Tuning an antibody Fv against an archaeal OB-fold protein

The target was a tRNA/helicase-type nucleic acid binding OB-fold protein from Methanococcus maripaludis, or possibly one domain of it. Its sequence: MYNLQKIGEIDQSLIENKIAIIGTVIGLENDENYDKLEIEDASGKIIISKDKSVKLTTGSRILAFGTLKITPKGLIIFSEAIVDISESSPKLLGKFMEKIKNYEI

The site spanned several strands, nearby loops and a short stretch of helix, mixing hydrophobic side chains with charged ones. The starting Fv: VH: EVQLVESGGGLVQPGGSLRLSCAASGFPISYSDTHWVRQAPGKGLEWVAYINFGSSGTSYADSVKGRFTISADTSKNTAYLQMNSLRAEDTAVYYCARLYVLQNGPNTPQNLTLKFYWGQGTLVTVSS VL: DIQMTQSPSSLSASVGDRVTITCRASQSIYDSLAWYQQKPGKAPKLLIYSEGILSSGVPSRFSGSRSGTDFTLTISSLQPEDFATYYCQQGFSRPRTFGQGTKVEIK

Co-folded model of the target and the binder:
Amino acid sequence: MYNLQKIGEIDQSLIENKIAIIGTVIGLENDENYDKLEIEDASGKIIISKDKSVKLTTGSRILAFGTLKITPKGLIIFSEAIVDISESSPKLLGKFMEKIKNYEI
Amino acid sequence: EVQLVESGGGLVQPGGSLRLSCAASGFPISYSDTHWVRQAPGKGLEWVAYINFGSSGTSYADSVKGRFTISADTSKNTAYLQMNSLRAEDTAVYYCARLYVLQNGPNTPQNLTLKFYWGQGTLVTVSS
Amino acid sequence: DIQMTQSPSSLSASVGDRVTITCRASQSIYDSLAWYQQKPGKAPKLLIYSEGILSSGVPSRFSGSRSGTDFTLTISSLQPEDFATYYCQQGFSRPRTFGQGTKVEIK
Repeated sequence: MYNLQKIGEIDQSLIENKIAIIGTVIGLENDENYDKLEIEDASGKIIISKDKSVKLTTGSRILAFGTLKITPKGLIIFSEAIVDISESSPKLLGKFMEKIKNYEI
Repeated sequence: EVQLVESGGGLVQPGGSLRLSCAASGFPISYSDTHWVRQAPGKGLEWVAYINFGSSGTSYADSVKGRFTISADTSKNTAYLQMNSLRAEDTAVYYCARLYVLQNGPNTPQNLTLKFYWGQGTLVTVSS
Repeated sequence: DIQMTQSPSSLSASVGDRVTITCRASQSIYDSLAWYQQKPGKAPKLLIYSEGILSSGVPSRFSGSRSGTDFTLTISSLQPEDFATYYCQQGFSRPRTFGQGTKVEIK
């Protein structure tokens, strides 16, 4: 079960928790086995590790689900699912997020 | 300065119960994850159970699910493993391990410090 | 469950040797791998976490690396105190499984 978090509210108390975030991709770094995204919302920035099969560009707006882990780069979300929501309205996204809080993934 | 002390091990008959304790000193139990790891004689390490005090989440290895319960008492800075319906294959040294994360500011590498602690272990023998 | 396949099961080496131990995850675990050292009658000691970060007080002769789902612990110049059993553990998902262990023995 995933809880939606503002990026700036993510701290050590959430390590190993399943979390969801919404934000804009502001950076992308490729690696041999997985890629890293830098994601920004109004409250802060965070790095997400993602599967290479997920294709995203800088400027994409995303909804990401994952587990918070402690790493040498800080607290990072190891993603389990990423949804590109660049074309979603704020109102529709709000309704979608209410339904997701009630679903198991 | 920082210590984890396991206690509560001993000899017990199959079907019996024991309660292990993992008391910490020198750091608070808050913002720490507690793991129980066991090692049967001459065997490797086996993860047993986990409690995250930030979320109160718990998790168990399949081999102990329904028989073991992990809990914590923050006022005593102590985690517990209640072991019921014990079997011969539960015979092992039980270690308490804690990951504690110190955060001094925004989420950046410079503001995060990990501390990993292991106890010395407590022996549980299940024998008829 | 994620299986961690560790190799070799044991090895014999002399002081000064370079020793490598490998651990393969059955699926992607990102960088979530730790290495432990255990001497007889003692609790495990964390050497490396997050694939390649040395725990506090661990000598620089220990290093970790990754290629895909293959993780390697390297001891660049084996010392007398390094004869022990070494375990990997994945921290990506529960249960947080260990490798079978590698016993490093004096030749």

All structures and binding outcomes here came from computation, and none was measured. Antibody residues are marked VH or VL and numbered sequentially along each chain; residues without a chain label belong to the target. Each mutant was made from, and compared with, the best design so far, called the template.

VL F92D replaced a CDR-L3 phenylalanine that lay against Phe78 and hydrogen bonded to Lys69 through its backbone. The substitution was predicted to be deleterious. The mutant could not be placed reliably on the target, but a small, charged side chain was probably a poor replacement for a ring beside Phe78.

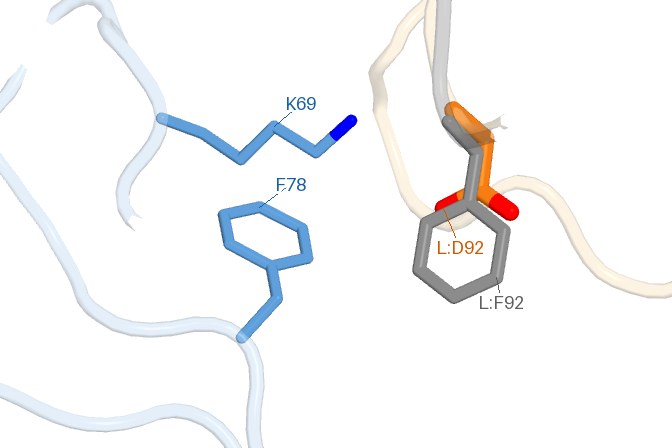
VL F92D beside Lys69 and Phe78, with the old side chain in gray, the new one in orange and target residues in blue. Each close-up shows one of several predicted models, with close polar atoms joined by dashes; the text goes by what most predictions agree on, which may be fewer bonds.

VH P109Y changed a CDR-H3 proline that touched Lys73. This mutant came out behind in the prediction, with no dependable binding geometry. Proline restricts the backbone, so it may have helped shape this long loop.

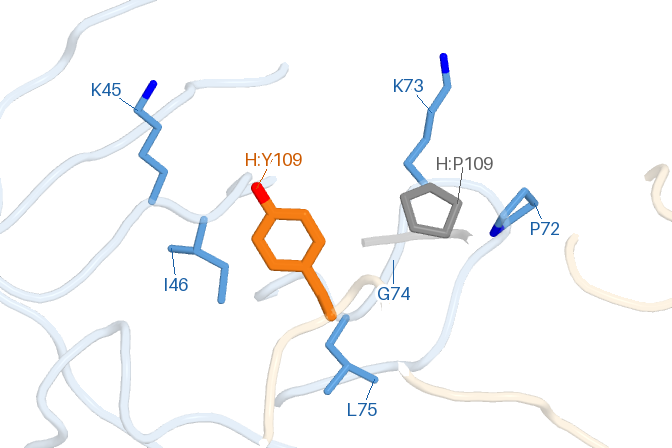
VH P109Y overlaid on the template's pose, near Ile46, Pro72, Lys73 and Leu75.

VH Q103A/P109W exchanged the same proline and trimmed a glutamine that contacted Asp11 and Gln12 and hydrogen bonded to the Gln12 backbone. The pair was predicted to be deleterious. No trustworthy complex emerged, and either the missing amide or the replacement of proline by a bulky ring could have been responsible.

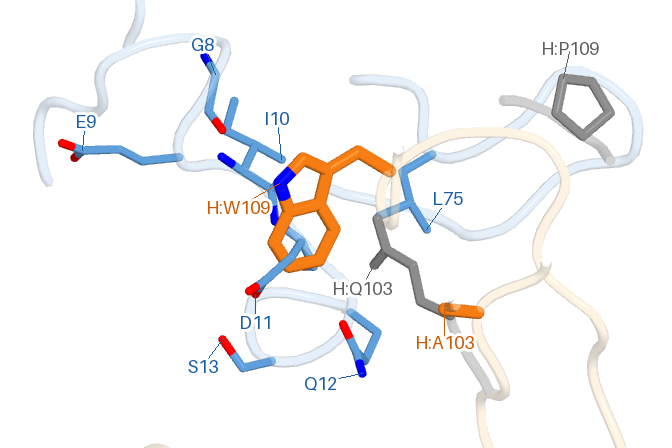
VH Q103A/P109W overlaid on the template's pose, near Asp11, Gln12 and Leu75.

VH L112Y altered a CDR-H3 leucine nestled among Ile70, Gly74 and Leu75. The prediction put it behind the starting design and left its placement uncertain. Tyrosine may have been too large or too polar for that hydrophobic patch.

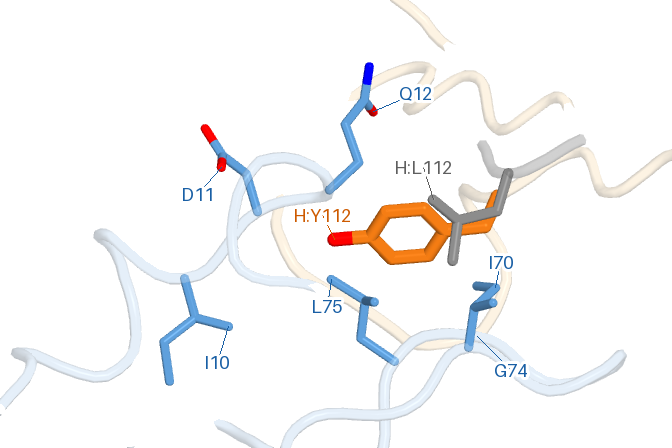
VH L112Y with Ile70, Gly74 and Leu75.

VL G91D/F92Y changed adjacent CDR-L3 residues whose backbones both hydrogen bonded to Lys69, with the phenylalanine also touching Phe78. The mutant came out ahead in the prediction and became the template. VL Asp91 kept its backbone bond and added a salt bridge to Lys69. VL Tyr92 lost its backbone bond, but touched Thr67, Phe78 and Glu80 and hydrogen bonded to Glu80. Elsewhere, VL gained hydrogen bonds while VH gave up some contacts. Both the complementary charge and the added hydroxyl could have helped, and their contributions were not separated.

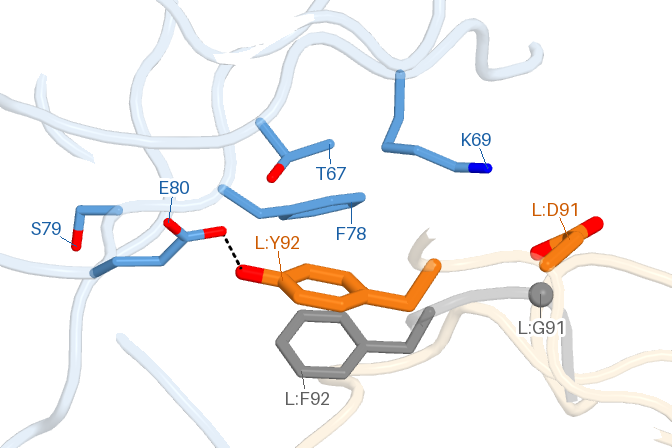
VL G91D/F92Y with Thr67, Lys69, Phe78 and Glu80.

VL I53N/D91E replaced a CDR-L2 isoleucine resting on Pro72 and lengthened the aspartate paired with Lys69. It was predicted to be neutral, so the template stayed. VL Asn53 still met Pro72, while VL Glu91 kept the backbone bond without the salt bridge, suggesting that the bridge was not essential.

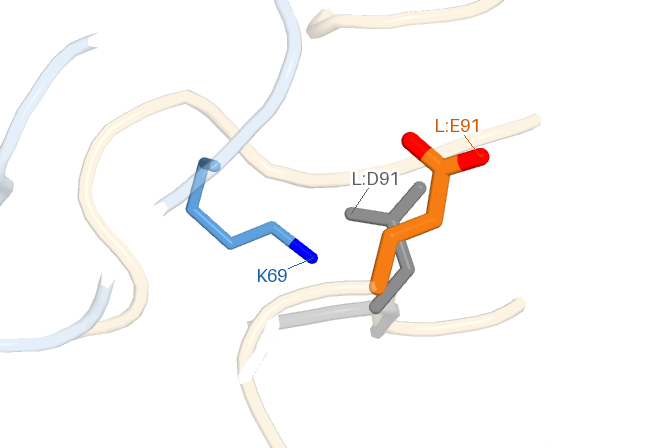
VL D91E beside Lys69.

VH H35K/L102T changed a CDR-H1 histidine with no consistent target contact and a CDR-H3 leucine that only grazed Gln12. The mutant came out level in the prediction and was not kept. Neither new side chain engaged the target steadily, which probably explained the tolerance despite some reshuffled contacts elsewhere.

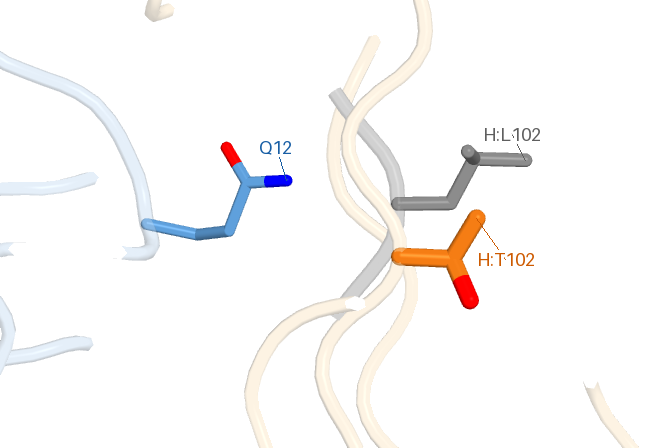
VH L102T near Gln12.

VH L102V/L114V shortened that same leucine near Gln12 and another that lay against Ile70. The predicted effect was neutral, leaving the template unchanged. Each valine preserved its predecessor's contact, so a smaller hydrophobic side chain appeared sufficient.

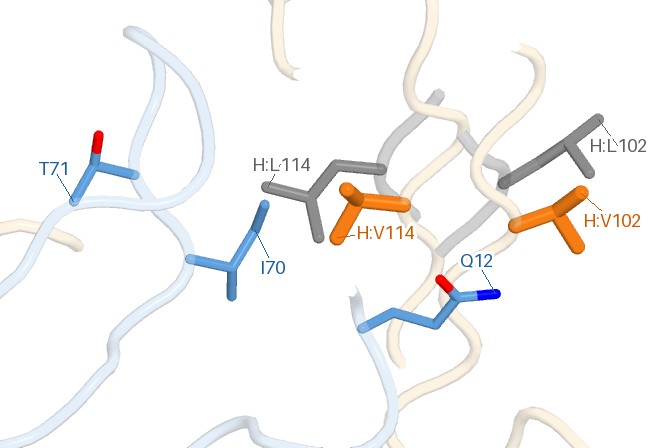
VH L102V/L114V with Gln12, Ile70 and Thr71.

VL Y92W enlarged the ring that contacted Thr67, Phe78 and Glu80 and hydrogen bonded to Glu80. It was predicted to be strongly deleterious, and no reliable complex was obtained. Since the original phenylalanine had been accommodated without a hydroxyl, the bulk of the indole was a likelier cause than the lost hydrogen bond alone.

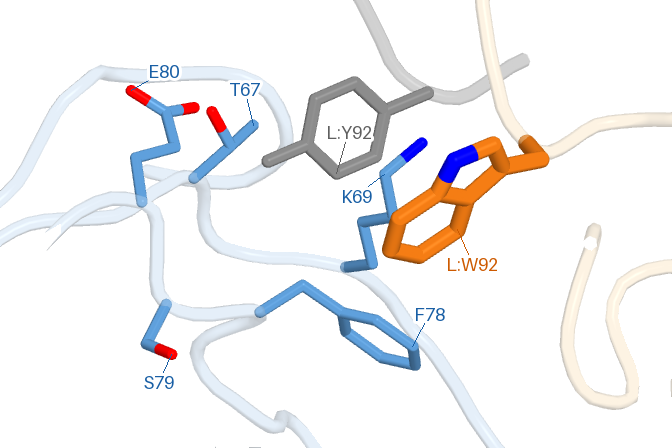
VL Y92W among Thr67, Lys69, Phe78 and Glu80.

VL I53Y put an aromatic ring in place of the isoleucine on Pro72. This substitution was predicted to be beneficial and was carried forward. Pro72 remained its only partner, so no new contact explained the gain. Aromatic faces often stack well against proline rings, and a better fit of that kind was plausible.

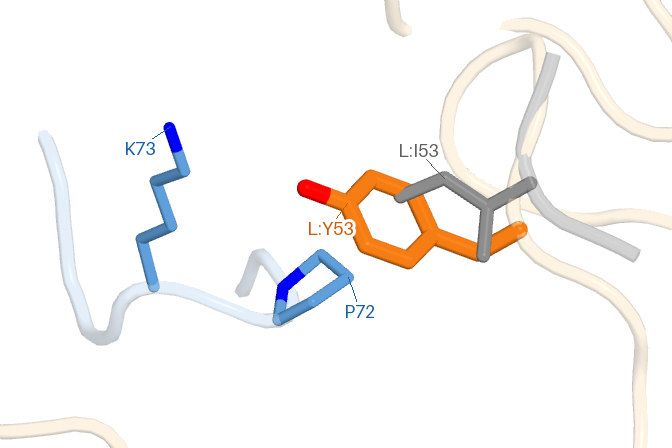
VL I53Y beside Pro72 and Lys73.

VL Y53M/D91E replaced that tyrosine on Pro72, along with the aspartate whose backbone bonded to Lys69. The mutant fell behind in the prediction, although both contacts survived. Because VL D91E had earlier been part of a neutral pair, loss of the aromatic ring was the more likely cause.

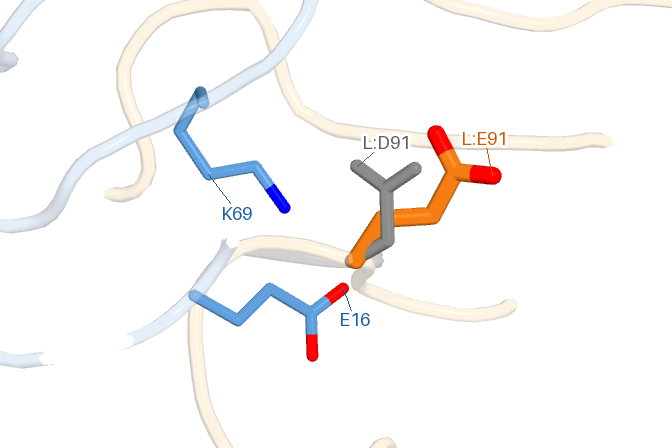
VL D91E with Glu16 and Lys69.

VH V101H/VL Y92W changed a CDR-H3 valine touching Gln12, Ile15 and Ile70, and the tyrosine that met Phe78 and hydrogen bonded to Glu80. It came out far behind in the prediction, with no well-defined placement. The tryptophan alone had already caused a large predicted loss, so little could be concluded about the histidine.

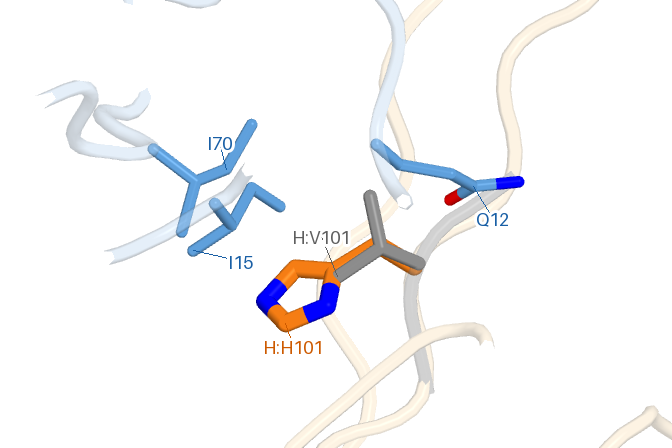
VH V101H with Gln12, Ile15 and Ile70.

VH D33F replaced a CDR-H1 aspartate that scarcely reached Ile15. The mutant came out ahead in the prediction and took over as template. VH Phe33 lay against Ile15 and Glu16, and VH Gln103 regained its contacts with Asp11 and Gln12 as VH Val101 lost touch with Gln12. A nonpolar ring probably covered Ile15 better than a short carboxylate, and removing a negative charge near Glu16 may also have helped.

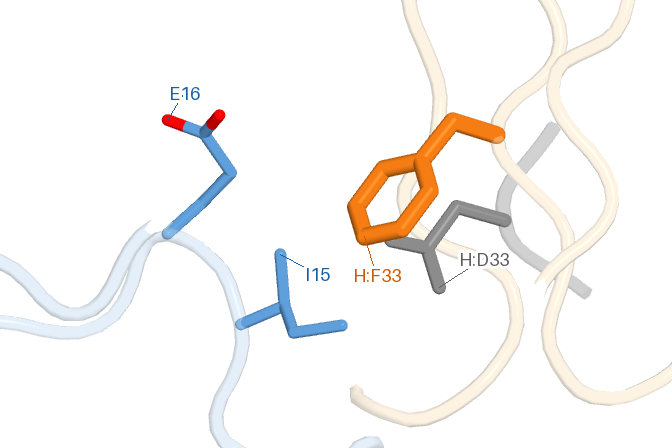
VH D33F beside Ile15 and Glu16.

VH N52Y/VL P95V changed a CDR-H2 asparagine that hydrogen bonded to the Ile15 backbone and a CDR-L3 proline with no lasting target contact. The pair was predicted to be beneficial, and both substitutions entered the template. VH Tyr52 rested on Ile15 and hydrogen bonded to the Gln12 backbone, while VH Leu112 regained contact with Leu75. VL Val95 made no steady contact. The tyrosine, offering both nonpolar surface and a hydrogen bond, was the likelier contributor, though the valine could have acted through loop shape.

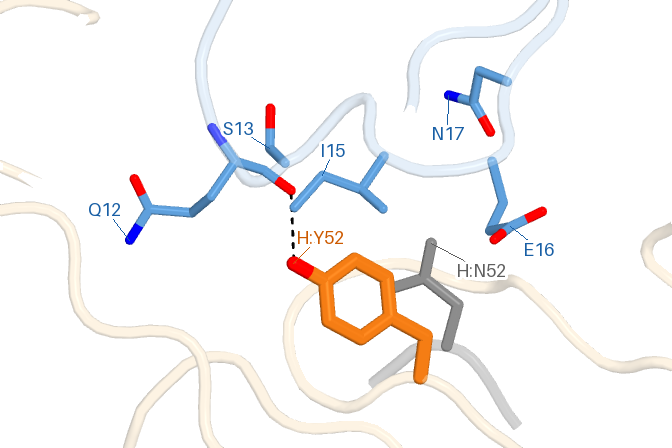
VH N52Y with Gln12, Ser13, Ile15, Glu16 and Asn17.

VH Y31L/VL Y92F replaced a CDR-H1 tyrosine lying on Gln12 and Ser13, and the tyrosine that now touched Phe78 and bonded to Lys69 through its backbone. The prediction was neutral, and neither was retained. VL Phe92 kept both interactions, suggesting that the hydroxyl was dispensable. VH Leu31 only brushed Gln12, but new hydrogen bonds from CDR-H2 to Ser13 and Asn17 may have compensated.

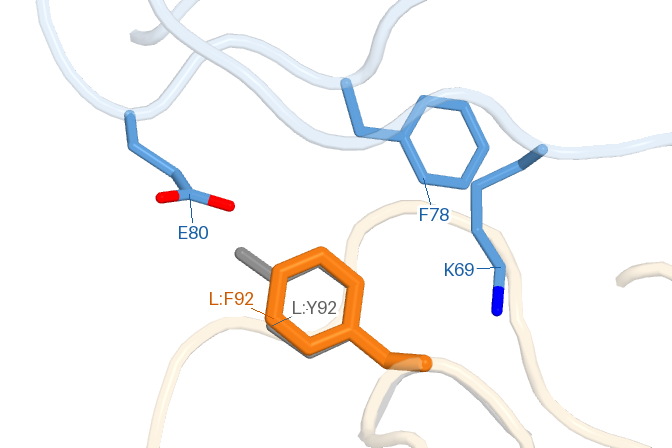
VL Y92F with Lys69, Phe78 and Glu80.

VH L114P/VL D31E changed the leucine on Ile70 and a CDR-L1 aspartate that touched and hydrogen bonded to Tyr34. It finished about even in the prediction, so the template stood. VH Pro114 contacted Ile70 and Thr71, while VL Glu31 traded Tyr34 for a salt bridge to Lys36 and contact with Phe78. Other CDR-H3 contacts also shifted, and the gains and losses may have cancelled.

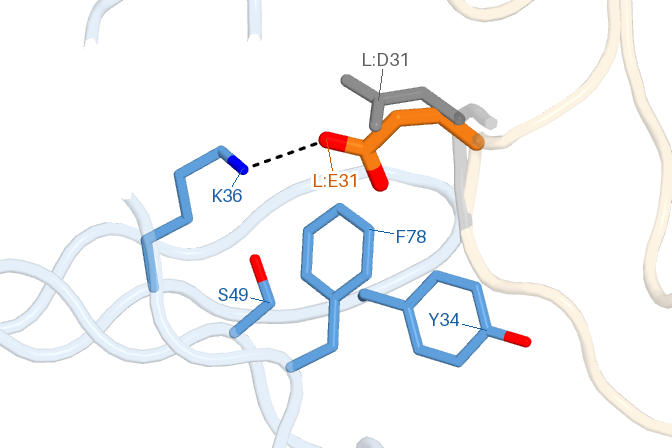
VL D31E among Tyr34, Lys36, Ser49 and Phe78.

VH N107D/VL Y53R replaced a CDR-H3 asparagine that touched Leu75 and hydrogen bonded to its backbone, together with the tyrosine on Pro72. This combination was predicted to be deleterious. VH Asp107 no longer held the target, whereas VL Arg53 still met Pro72 and VL Glu51 gained salt bridges to Lys36 and Lys73. Losing the amide, which can donate a hydrogen bond as a carboxylate cannot, or losing the aromatic ring may have outweighed those bridges.

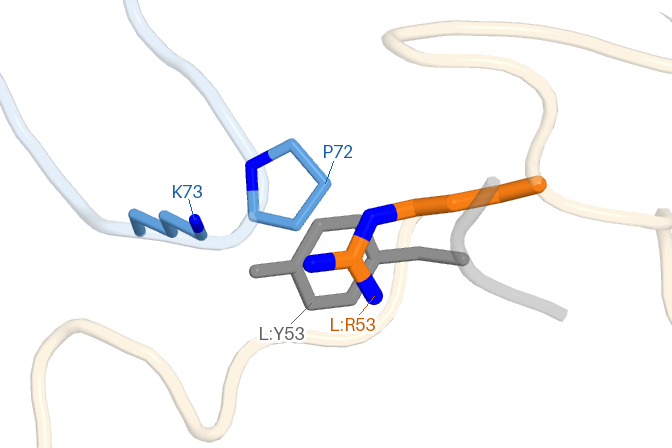
VL Y53R beside Pro72 and Lys73.

VH Y31F removed the hydroxyl from the tyrosine on Gln12 and Ser13. It was predicted to be neutral and was not adopted. VH Phe31 stayed against Gln12 but lost Ser13, suggesting that neither the hydroxyl nor that contact mattered much.

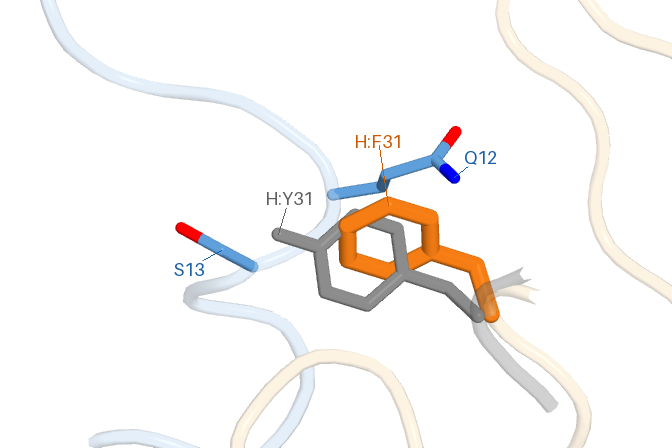
VH Y31F with Gln12 and Ser13.

The best design was therefore the template carrying VH D33F/N52Y and VL I53Y/G91D/F92Y/P95V. It came out far ahead of the starting Fv in the prediction, with a confidently modelled interface. Its sequence: VH: EVQLVESGGGLVQPGGSLRLSCAASGFPISYSFTHWVRQAPGKGLEWVAYIYFGSSGTSYADSVKGRFTISADTSKNTAYLQMNSLRAEDTAVYYCARLYVLQNGPNTPQNLTLKFYWGQGTLVTVSS VL: DIQMTQSPSSLSASVGDRVTITCRASQSIYDSLAWYQQKPGKAPKLLIYSEGYLSSGVPSRFSGSRSGTDFTLTISSLQPEDFATYYCQQDYSRVRTFGQGTKVEIK

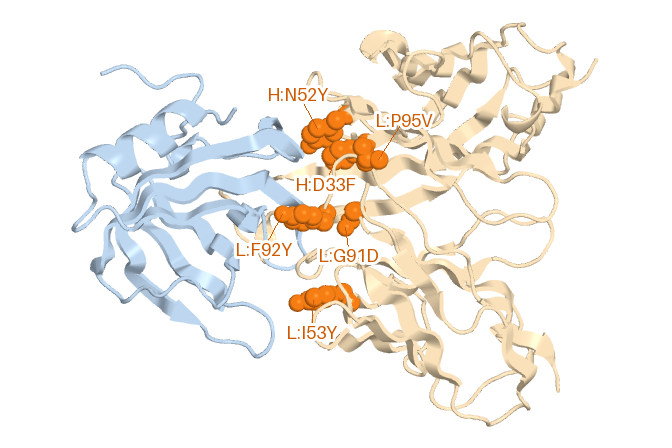
The final complex, with the target in pale blue, the Fv in pale orange and side chains that differ from the start as orange spheres.

Overall, the predictions favored aromatic rings on three nonpolar spots of the target: VH Phe33 and VH Tyr52 on Ile15, VL Tyr53 on Pro72, and tyrosine or phenylalanine at VL 92 on Phe78. VL Tyr30, which was never varied, also covered Phe78 along with Tyr34, Ser49 and Lys50. The final model held Lys69 through the backbone at VL 91 and VL 92, and paired Glu16 with VL Arg96. It showed neither the earlier salt bridge to Lys69 nor the hydrogen bond to Glu80, so those looked optional.

In CDR-H3, the predictions favored keeping VH Pro109 by Lys73 and VH Leu112 among Ile70, Gly74 and Leu75. The same held more tentatively for the small hydrophobic VH Val101 and the backbone-binding amides of VH Gln103 and VH Asn107, which were changed only in pairs. VH 31, VH 35, VH 102, VH 114 and VL 31 tolerated the substitutions tried. The choices to avoid, by these predictions, were aspartate and especially tryptophan at VL 92, large aromatics at VH 109 or VH 112, and probably giving up the ring at VL 53.